# Nanobody variants against NADH dehydrogenase subunit E

The target is NADH dehydrogenase subunit E from Roseobacteraceae.

Target sequence: MKRLTSMTLGLSLSAATAWANPPLREVSEIDDQIFWGVLAYEISEQCDSINARTMKAVGDLWSLANQARSLGYSRDEIKTYIRSDEEKARMRKRGEAFLASKGVTYDAPETFCTFGHAEIERNSAIGAYLRAK

Starting nanobody, numbered sequentially rather than by an antibody scheme: EVQLVESGGGLVQAGGSLRLSCAASGFTVSTSFMGWYRQAPGKQRVVVASINLRGFKLYANSVKGRFTISRDNAKNTVYLQMNSLKPEDTAVYYCARIRVGSDNIKFSWGQGTQVTVSS

Co-folded model of the target and the binder:
């Protein structure tokens, strides 16, 4: 007599887990948008003729966080991505390399202004977070 | 009353294209957080694409470069343009209005439209 060991097919919640989204740092739509805001903040700190659009940056961050939740990222994943020292250090290193590639150096602070005003003029992703004083 | 009506699904060969439409009533899509989700048989409903209140578009990795979400404010309609379709894209596709509260996410769903991609 054969017995189907009516083995339960364990519910594969893991179907969702098996298709889990990549780490947020690898989601370029989110990571790049945050990066442009980070650059804008630094430009505003180093250049007296430019303000950062802080309320826009915060609002955009909030909207992206909510959107990540709709993609299945947990609150804890998002919090870690935004707040961890590791992610902050990564963004800082990326920002330093990017600015250097554009000829922006801390030894010549006016280079931040030249770059920032150019970004505003061309309506770049970075320029969208800046406003000339 | 919120209503979402999907259309445009059907049978298509691999490599083909389809455009899904989601006609909305009871709210304005131009200022709404909207998404497309899909559910293959025996699997959970998962996100495919979304467009948030500020117009940011996000895509699941499996569809990046092939699918495009957009909205037409004059028609109060959200679209999903699906190119280079693959058999693994076969699913029921759902349009959703997404509302994010402090502690929860609320969805309003359409009834779904079947997309079947044959090889």
């Amino acid at each position: 007599m054969k017995r189907l060991t009516s083995m339960t097919l364990g519910l594969s919640l893991s179907a969702a887990t098996a298709w889990a989204n990549p780490p947020l740092r690898e989601v370029s739509e989110i990571d790049d948008q945050i990066f442009w805001g980070v650059l804008a903040y630094e430009i505003s700190e180093q250049c007296d003729s430019i303000n950062a659009r802080t309320m826009k940056a915060v609002g955009d961050l909030w909207s992206l966080a909510n959107q990540a939740r709709s993609l299945g990222y947990s609150r804890d994943e998002i919090k870690t991505y935004i707040r961890s020292d590791e992610e902050k250090a990564r963004m800082r290193k990326r920002g330093e390399a990017f600015l250097a590639s554009k000829g922006v150096t801390y030894d010549a602070p006016e280079t931040f202004c030249t770059f920032g005003h150019a970004e505003i003029e061309r309506n770049s992703a970075i320029g969208a977070y800046l406003r000339a004083k | 009353e919120v209503q979402l009506v999907e259309s445009g699904g059907g049978l298509v060969q691999a490599g083909g294209s389809l455009r899904l439409s989601c006609a909305a009533s009871g709210f304005t899509v131009s200022t709404s957080f909207m998404g497309w989700y899909r559910q293959a048989p025996g699997k959970q409903r998962v996100v495919v694409a979304s467009i948030n209140l500020r117009g940011f578009k996000l895509y699941a990795n499996s569809v990046k470069g092939r699918f495009t979400i957009s909205r037409d404010n004059a028609k109060n309609t959200v679209y999903l343009q699906m190119n280079s379709l693959k058999p693994e894209d076969t699913a029921v596709y759902y349009c959703a209005r997404i509302r994010v509260g402090s502690d929860n996410i609320k969805f309003s769903w359409g009834q779904g439209t079947q997309v079947t991609v044959s090889s």

All structures and outcomes here are computed rather than measured, with changes in binding reflecting how a structure prediction model rates each interface.

## CDR2 and the target helix around Asp60 and Gln67

I51V+R54N, in CDR2, is predicted to bind worse than the starting design, which remains the incumbent. The binder's Arg54 lies against target Gly59, Asp60 and Ser63 and forms a salt bridge with Asp60, while Ile51 only grazes target Gln67. The mutant has no reliable pose to inspect. Asparagine is shorter than arginine and uncharged, so loss of the salt bridge is a likely cause, though the two substitutions are not separated.

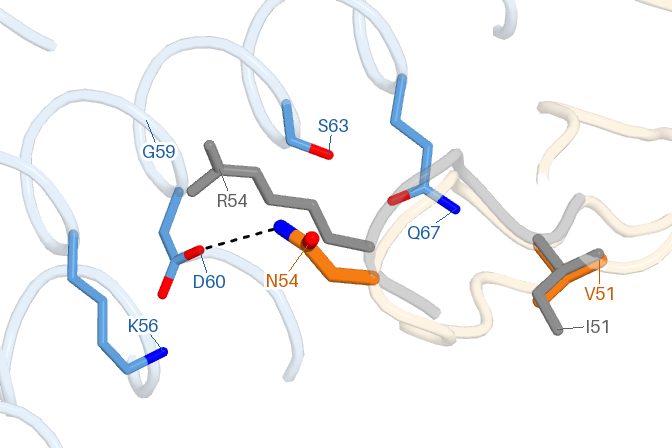
R54N and I51V beside target Lys56, Gly59, Asp60, Ser63 and Gln67, with old side chains in gray, new ones in orange and target residues in blue. Here and below, any dashes link polar atoms that lie close in one sampled model; only those that persist from model to model count as bonds in the text.

F56R+Y59T comes out far behind in the prediction. In the incumbent, Phe56 of CDR2 rests against target Gln33, Asp60 and Leu64, and its backbone hydrogen-bonds to Gln67. The binder's Tyr59 has only a marginal contact with target Glu29. The mutant cannot be placed with confidence, but a flexible, charged arginine plausibly makes a poor replacement for a flat, nonpolar ring beside a leucine.

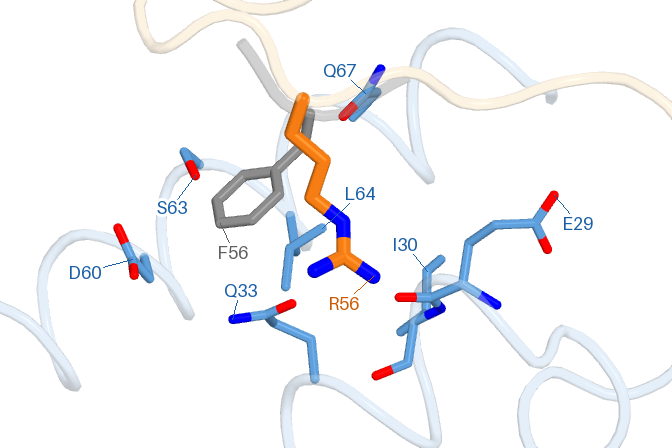
F56R, with the variant laid onto the earlier pose, among target Glu29, Ile30, Gln33, Asp60, Ser63, Leu64 and Gln67.

F56G alone is predicted to weaken binding greatly. Glycine could in principle keep the backbone hydrogen bond to target Gln67, but it has no side chain to cover Gln33, Asp60 and Leu64, and it makes the loop more flexible. No dependable pose emerges. This single substitution shows that the prediction depends heavily on Phe56, probably through the packing of its ring.

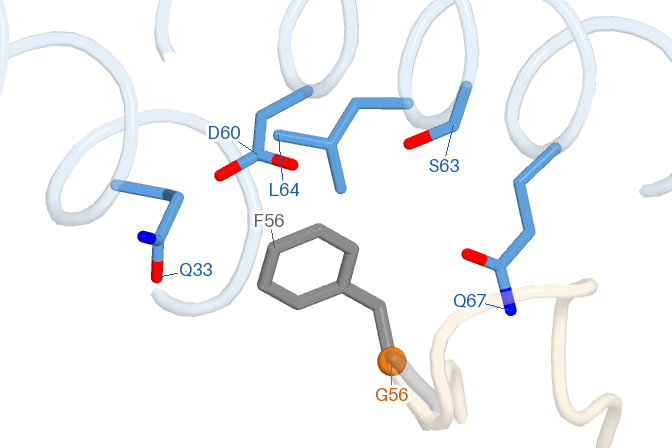
F56G, overlaid on the earlier pose, with target Gln33, Asp60, Ser63, Leu64 and Gln67.

S50H is far inferior by the score. Ser50, at the start of the binder's CDR2, hydrogen-bonds to target Gln67 through both its backbone and its hydroxyl. Histidine can also form hydrogen bonds, but its ring needs more room and holds its polar atoms farther out. Crowding is a reasonable inference, although the mutant's placement is too uncertain to confirm it.

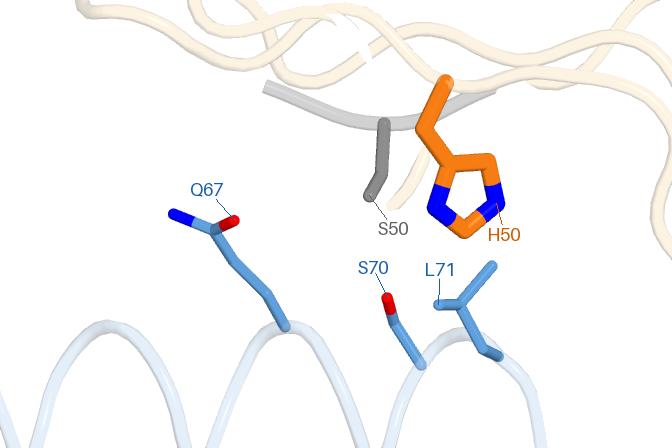
S50H next to target Gln67, Ser70 and Leu71.

R54M+Y59W is predicted to be damaging, so the starting design is still the incumbent. Methionine offers much of the length that Arg54 lays along target Gly59, Asp60 and Ser63, but no charge to pair with Asp60. That again suggests a role for the salt bridge. Without a trustworthy pose, a penalty from the larger tryptophan near target Glu29 remains possible too.

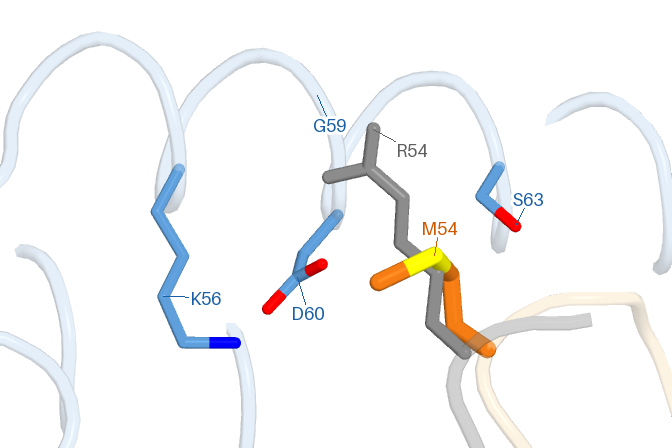
R54M with target Lys56, Gly59, Asp60 and Ser63.

## CDR1, CDR3 and their CDR2 neighbors

F33T+G101I comes out far ahead in the prediction and becomes the incumbent, with both substitutions carried forward. Phe33 in CDR1 sits against target Asn66, Gln67 and Ser70, whereas the smaller Thr33 only brushes the last two. In CDR3, Gly101 is at the edge of contact with target Arg69 and Arg75, and Ile101 has no consistent partner. Elsewhere, the binder's Arg54 gains a hydrogen bond to the backbone of target Gly59, and Val100 loses its packing against target Asn66.

Removing a bulky ring from a polar patch may let the nanobody settle better, or isoleucine may restrain CDR3. The contacts do not clearly explain so large a gain, and neither substitution can take the credit alone.

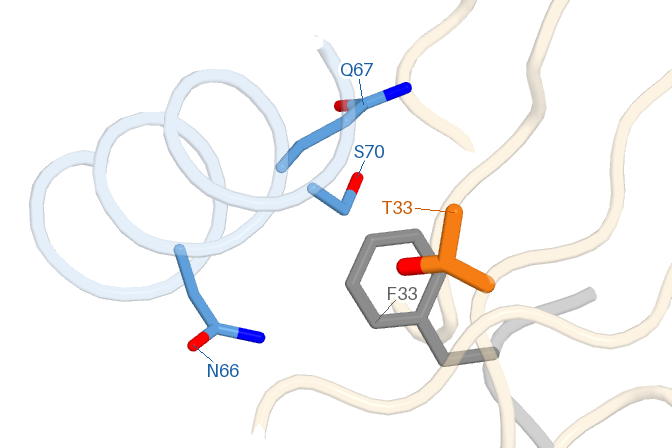
F33T facing target Asn66, Gln67 and Ser70.

S50T+D103F is predicted to bind far worse than this new incumbent. The binder's Ser50 hydrogen-bonds to target Gln67, and Asp103 in CDR3 forms a salt bridge with target Arg75. Threonine keeps a hydroxyl but adds a methyl group, while phenylalanine removes the negative charge altogether. Either could be costly, and there is no convincing pose to distinguish them.

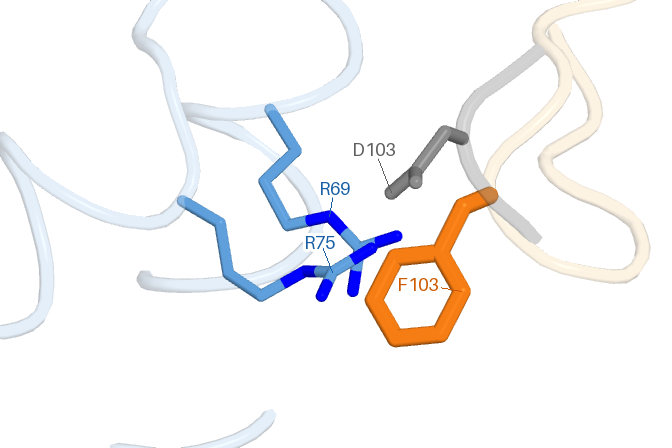
D103F, superimposed on the earlier pose, near target Arg69 and Arg75.

For F56L+I105S, the prediction is much weaker binding. Leucine is hydrophobic, but lacks the broad face that Phe56 presents to target Gln33, Asp60 and Leu64. In CDR3, Ile105 now leans on target Ser70, and serine offers less surface for that contact. The mutant's position is unresolved, so reduced packing at one or both sites is an inference.

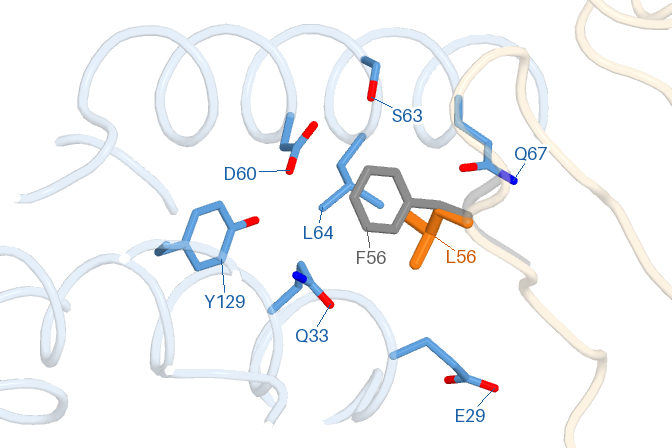
F56L, laid onto the earlier pose, with target Glu29, Gln33, Asp60, Ser63, Leu64, Gln67 and Tyr129.

L53V+D103S is predicted to be strongly damaging, and the incumbent stands. Leu53 in CDR2 makes no lasting contact with the target, while Asp103 pairs with target Arg75. The model finds no reliable arrangement for the mutant. Loss of the charge pair is the simpler explanation, though a branched valine could also alter the shape of CDR2.

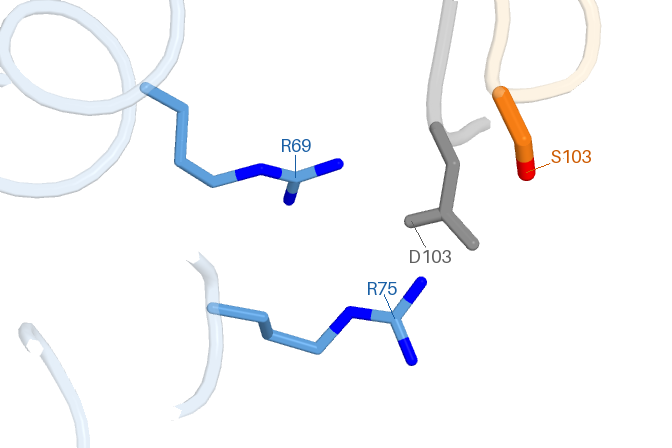
D103S, placed on the earlier pose, beside target Arg69 and Arg75.

## The edges of the interface

L53E is predicted to strengthen binding and joins F33T+G101I in the incumbent. Where leucine has no regular partner, Glu53 hydrogen-bonds to target Ser63, its carboxylate being a natural acceptor for the serine hydroxyl. The pose also shifts: the binder's Phe56 extends its packing to target Ser63, and the backbone of Tyr59 forms a hydrogen bond with target Glu29. The benefit may come from both the direct bond and this reseating.

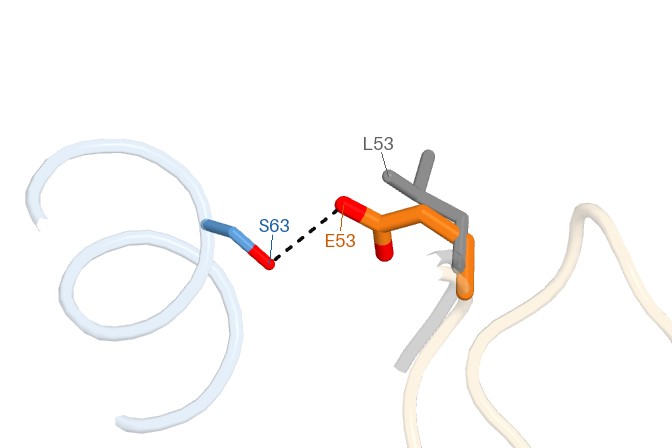
L53E and target Ser63.

By the score, F107K is inferior to the updated incumbent. Phe107 in CDR3 has no persistent target contact, and Lys107 only just reaches target Ser70. The nanobody moves, however, and its framework residue Val47 loses contact with target Trp19. The phenylalanine may support the binder's own loop structure, which would let it matter without touching the target.

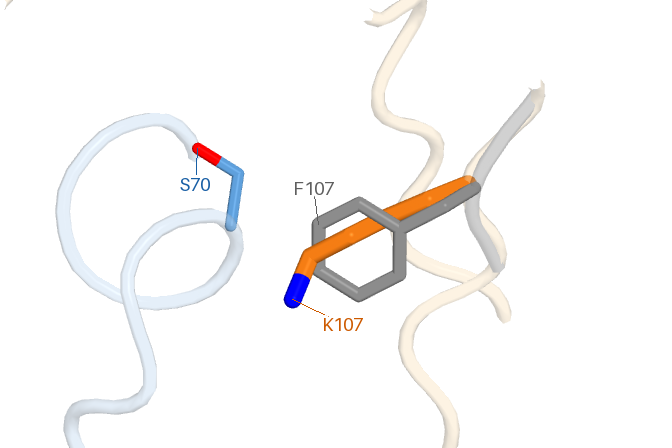
F107K near target Ser70, with the old binder laid onto the new pose.

## Packing and charge pairs in CDR2 and CDR3

F56V+V100I falls far behind in the prediction. Val56 keeps the backbone hydrogen bond to target Gln67 and still meets Leu64, but loses the ring's contacts with Gln33, Asp60 and Ser63. In CDR3, Ile100 lies against target Asn66, whereas Val100 contacts Arg69 and Ser70.

As the pose shifts, the binder's Asn52 loses its hydrogen bonds to target Ser63, and Arg54 no longer packs there. Framework Tyr37 gains a hydrogen bond to the backbone of target Ser70, and Ile105 comes to rest on target Arg69. These additions apparently cannot make up for the reduced CDR2 contact.

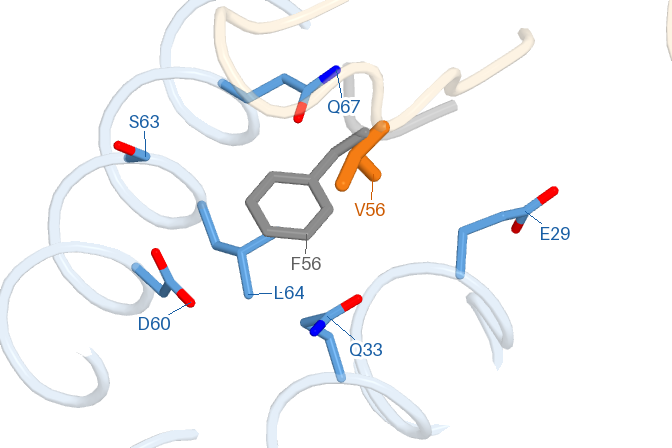
F56V among target Glu29, Gln33, Asp60, Ser63, Leu64 and Gln67.

D103L is predicted to weaken binding sharply. Leucine has roughly the shape of aspartate without the charge, and the salt bridge to target Arg75 gives way to glancing contacts with Arg69 and Arg75. The binder shifts, losing both the packing of Val47 against target Trp19 and the backbone hydrogen bond from Tyr59 to target Glu29. This mutant isolates position 103 and, in line with the phenylalanine and serine mutants, suggests that its negative charge anchors CDR3.

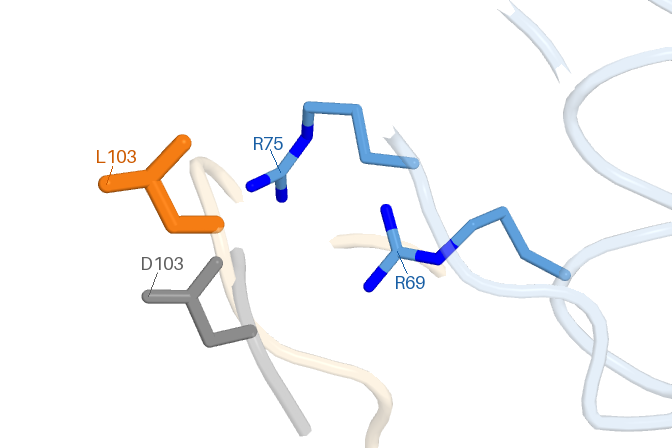
D103L with target Arg69 and Arg75.

S102N is predicted to be tolerated, finishing about level with the incumbent, and is not carried forward. The backbone of the binder's Ser102 hydrogen-bonds to target Arg69 and Arg75, while Asn102 holds no stable contact. Neighboring Asp103, however, gains a backbone hydrogen bond and a salt bridge to target Arg69. The loop seems to exchange one set of polar contacts for another of similar value.

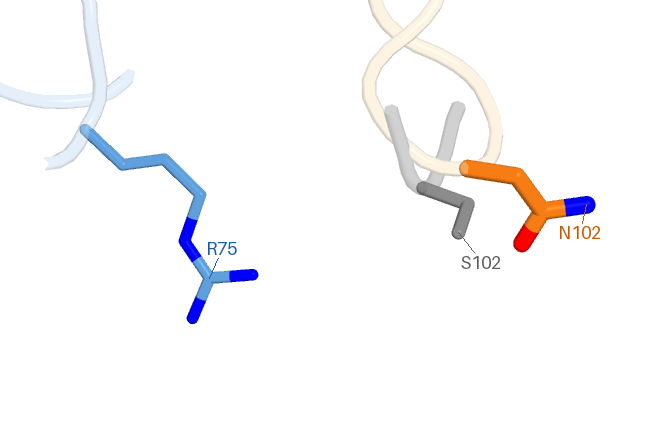
S102N beside target Arg75.

S50G+F56Y is predicted to bind much worse. Glycine removes the hydroxyl with which Ser50 engages target Gln67. Tyrosine preserves the ring of Phe56 but adds a hydroxyl that may fit poorly in the patch formed by target Gln33, Asp60, Ser63 and Leu64. With two substitutions and no credible pose, it remains open whether tyrosine alone would be tolerated.

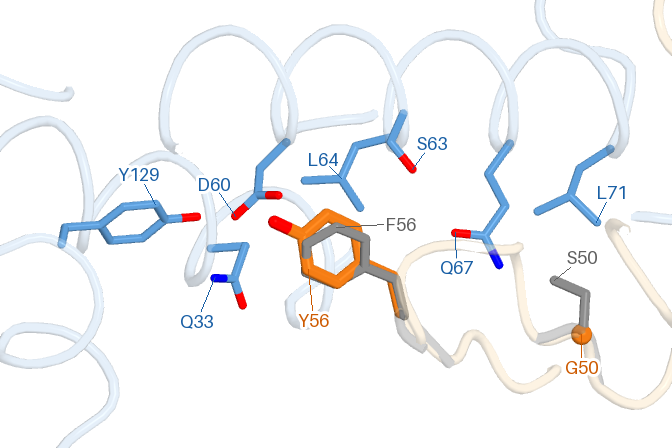
F56Y and S50G, overlaid on the earlier pose, with target Gln33, Asp60, Ser63, Leu64, Gln67, Leu71 and Tyr129.

R54S proves far inferior by the score. The incumbent's Arg54 pairs with target Asp60, hydrogen-bonds to the backbone of Gly59 and lies along both residues and Ser63. A short, neutral serine is unlikely to reproduce these contacts, and the mutant has no well-defined placement. This single substitution supports what the asparagine and methionine mutants suggest, that the site favors a long, positively charged side chain.

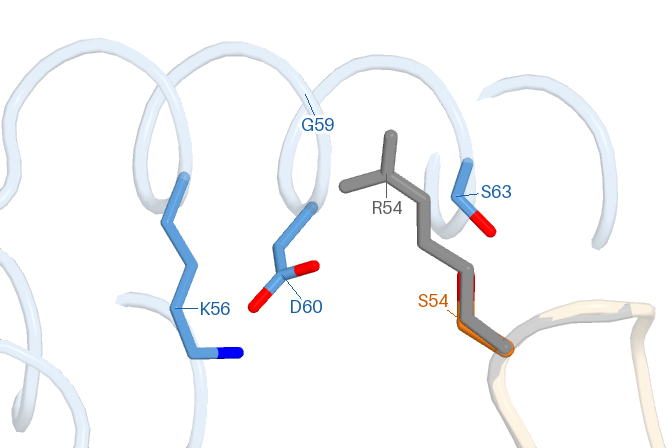
R54S, laid onto the earlier pose, with target Lys56, Gly59, Asp60 and Ser63.

R54F+F56L comes out far behind the incumbent in the prediction. Phenylalanine at position 54 supplies bulk, but neither the salt bridge to target Asp60 nor the hydrogen bond to Gly59. Leucine at position 56 offers less surface to target Gln33, Asp60, Ser63 and Leu64. The model cannot place the mutant reliably, and both losses probably contribute.

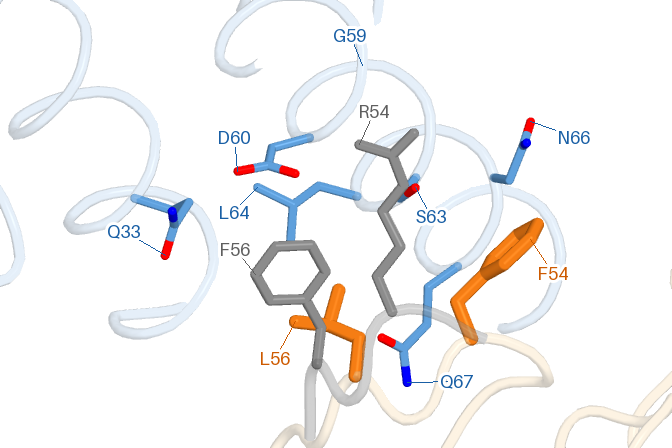
F56L and R54F with target Gln33, Gly59, Asp60, Ser63, Leu64, Asn66 and Gln67.

## The interface as a whole

The best design overall carries F33T+L53E+G101I. It is predicted to bind far better than the starting nanobody, and its interface is modelled with confidence.

Final sequence: EVQLVESGGGLVQAGGSLRLSCAASGFTVSTSTMGWYRQAPGKQRVVVASINERGFKLYANSVKGRFTISRDNAKNTVYLQMNSLKPEDTAVYYCARIRVISDNIKFSWGQGTQVTVSS

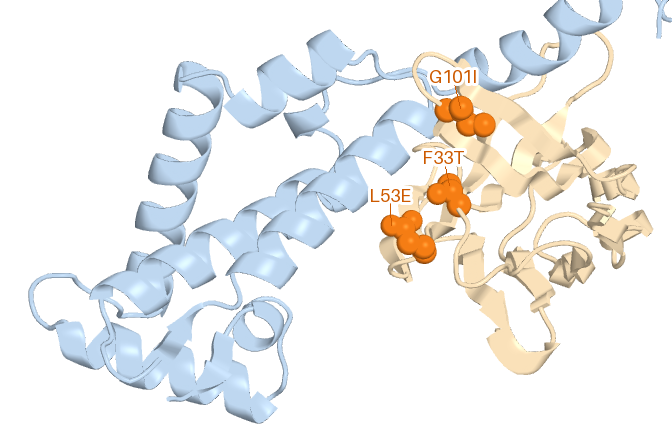
The whole final complex, with the target in pale blue, the binder in pale orange and the side chains that differ from the start as orange spheres.

The predictions favor a binder whose CDR2 closely follows the target helix from Gly59 to Leu71. The best-supported choices are arginine at position 54, to reach and pair with target Asp60, and phenylalanine at 56, to cover target Gln33, Asp60, Ser63 and Leu64. Polar side chains suit the helix's polar residues: the binder's Ser50 and Asn52 hydrogen-bond to target Gln67, while Asn52 and Glu53 engage target Ser63. In CDR3, the predictions favor an acidic residue at 103 opposite target Arg75, with some freedom at 102. Thr33 and Ile101 are favored as a pair.

Other modelled contacts have no single substitution to establish their importance. The binder's Leu58 lies against target Glu29, Ile30, Gln67 and Leu71, and its Lys64 forms a salt bridge with Glu29. Framework Val46 and Val47 meet target Ala18 and Trp19, while Ile98 and Val100 of CDR3 sit against target Ser70.

The predictions argue against removing the charge at binder position 54 or 103, shrinking the ring at 56, or replacing Phe107 with lysine. They also disfavor a bulky residue at 50, where every mutant that replaces the serine, alone or with a second substitution, falls far behind.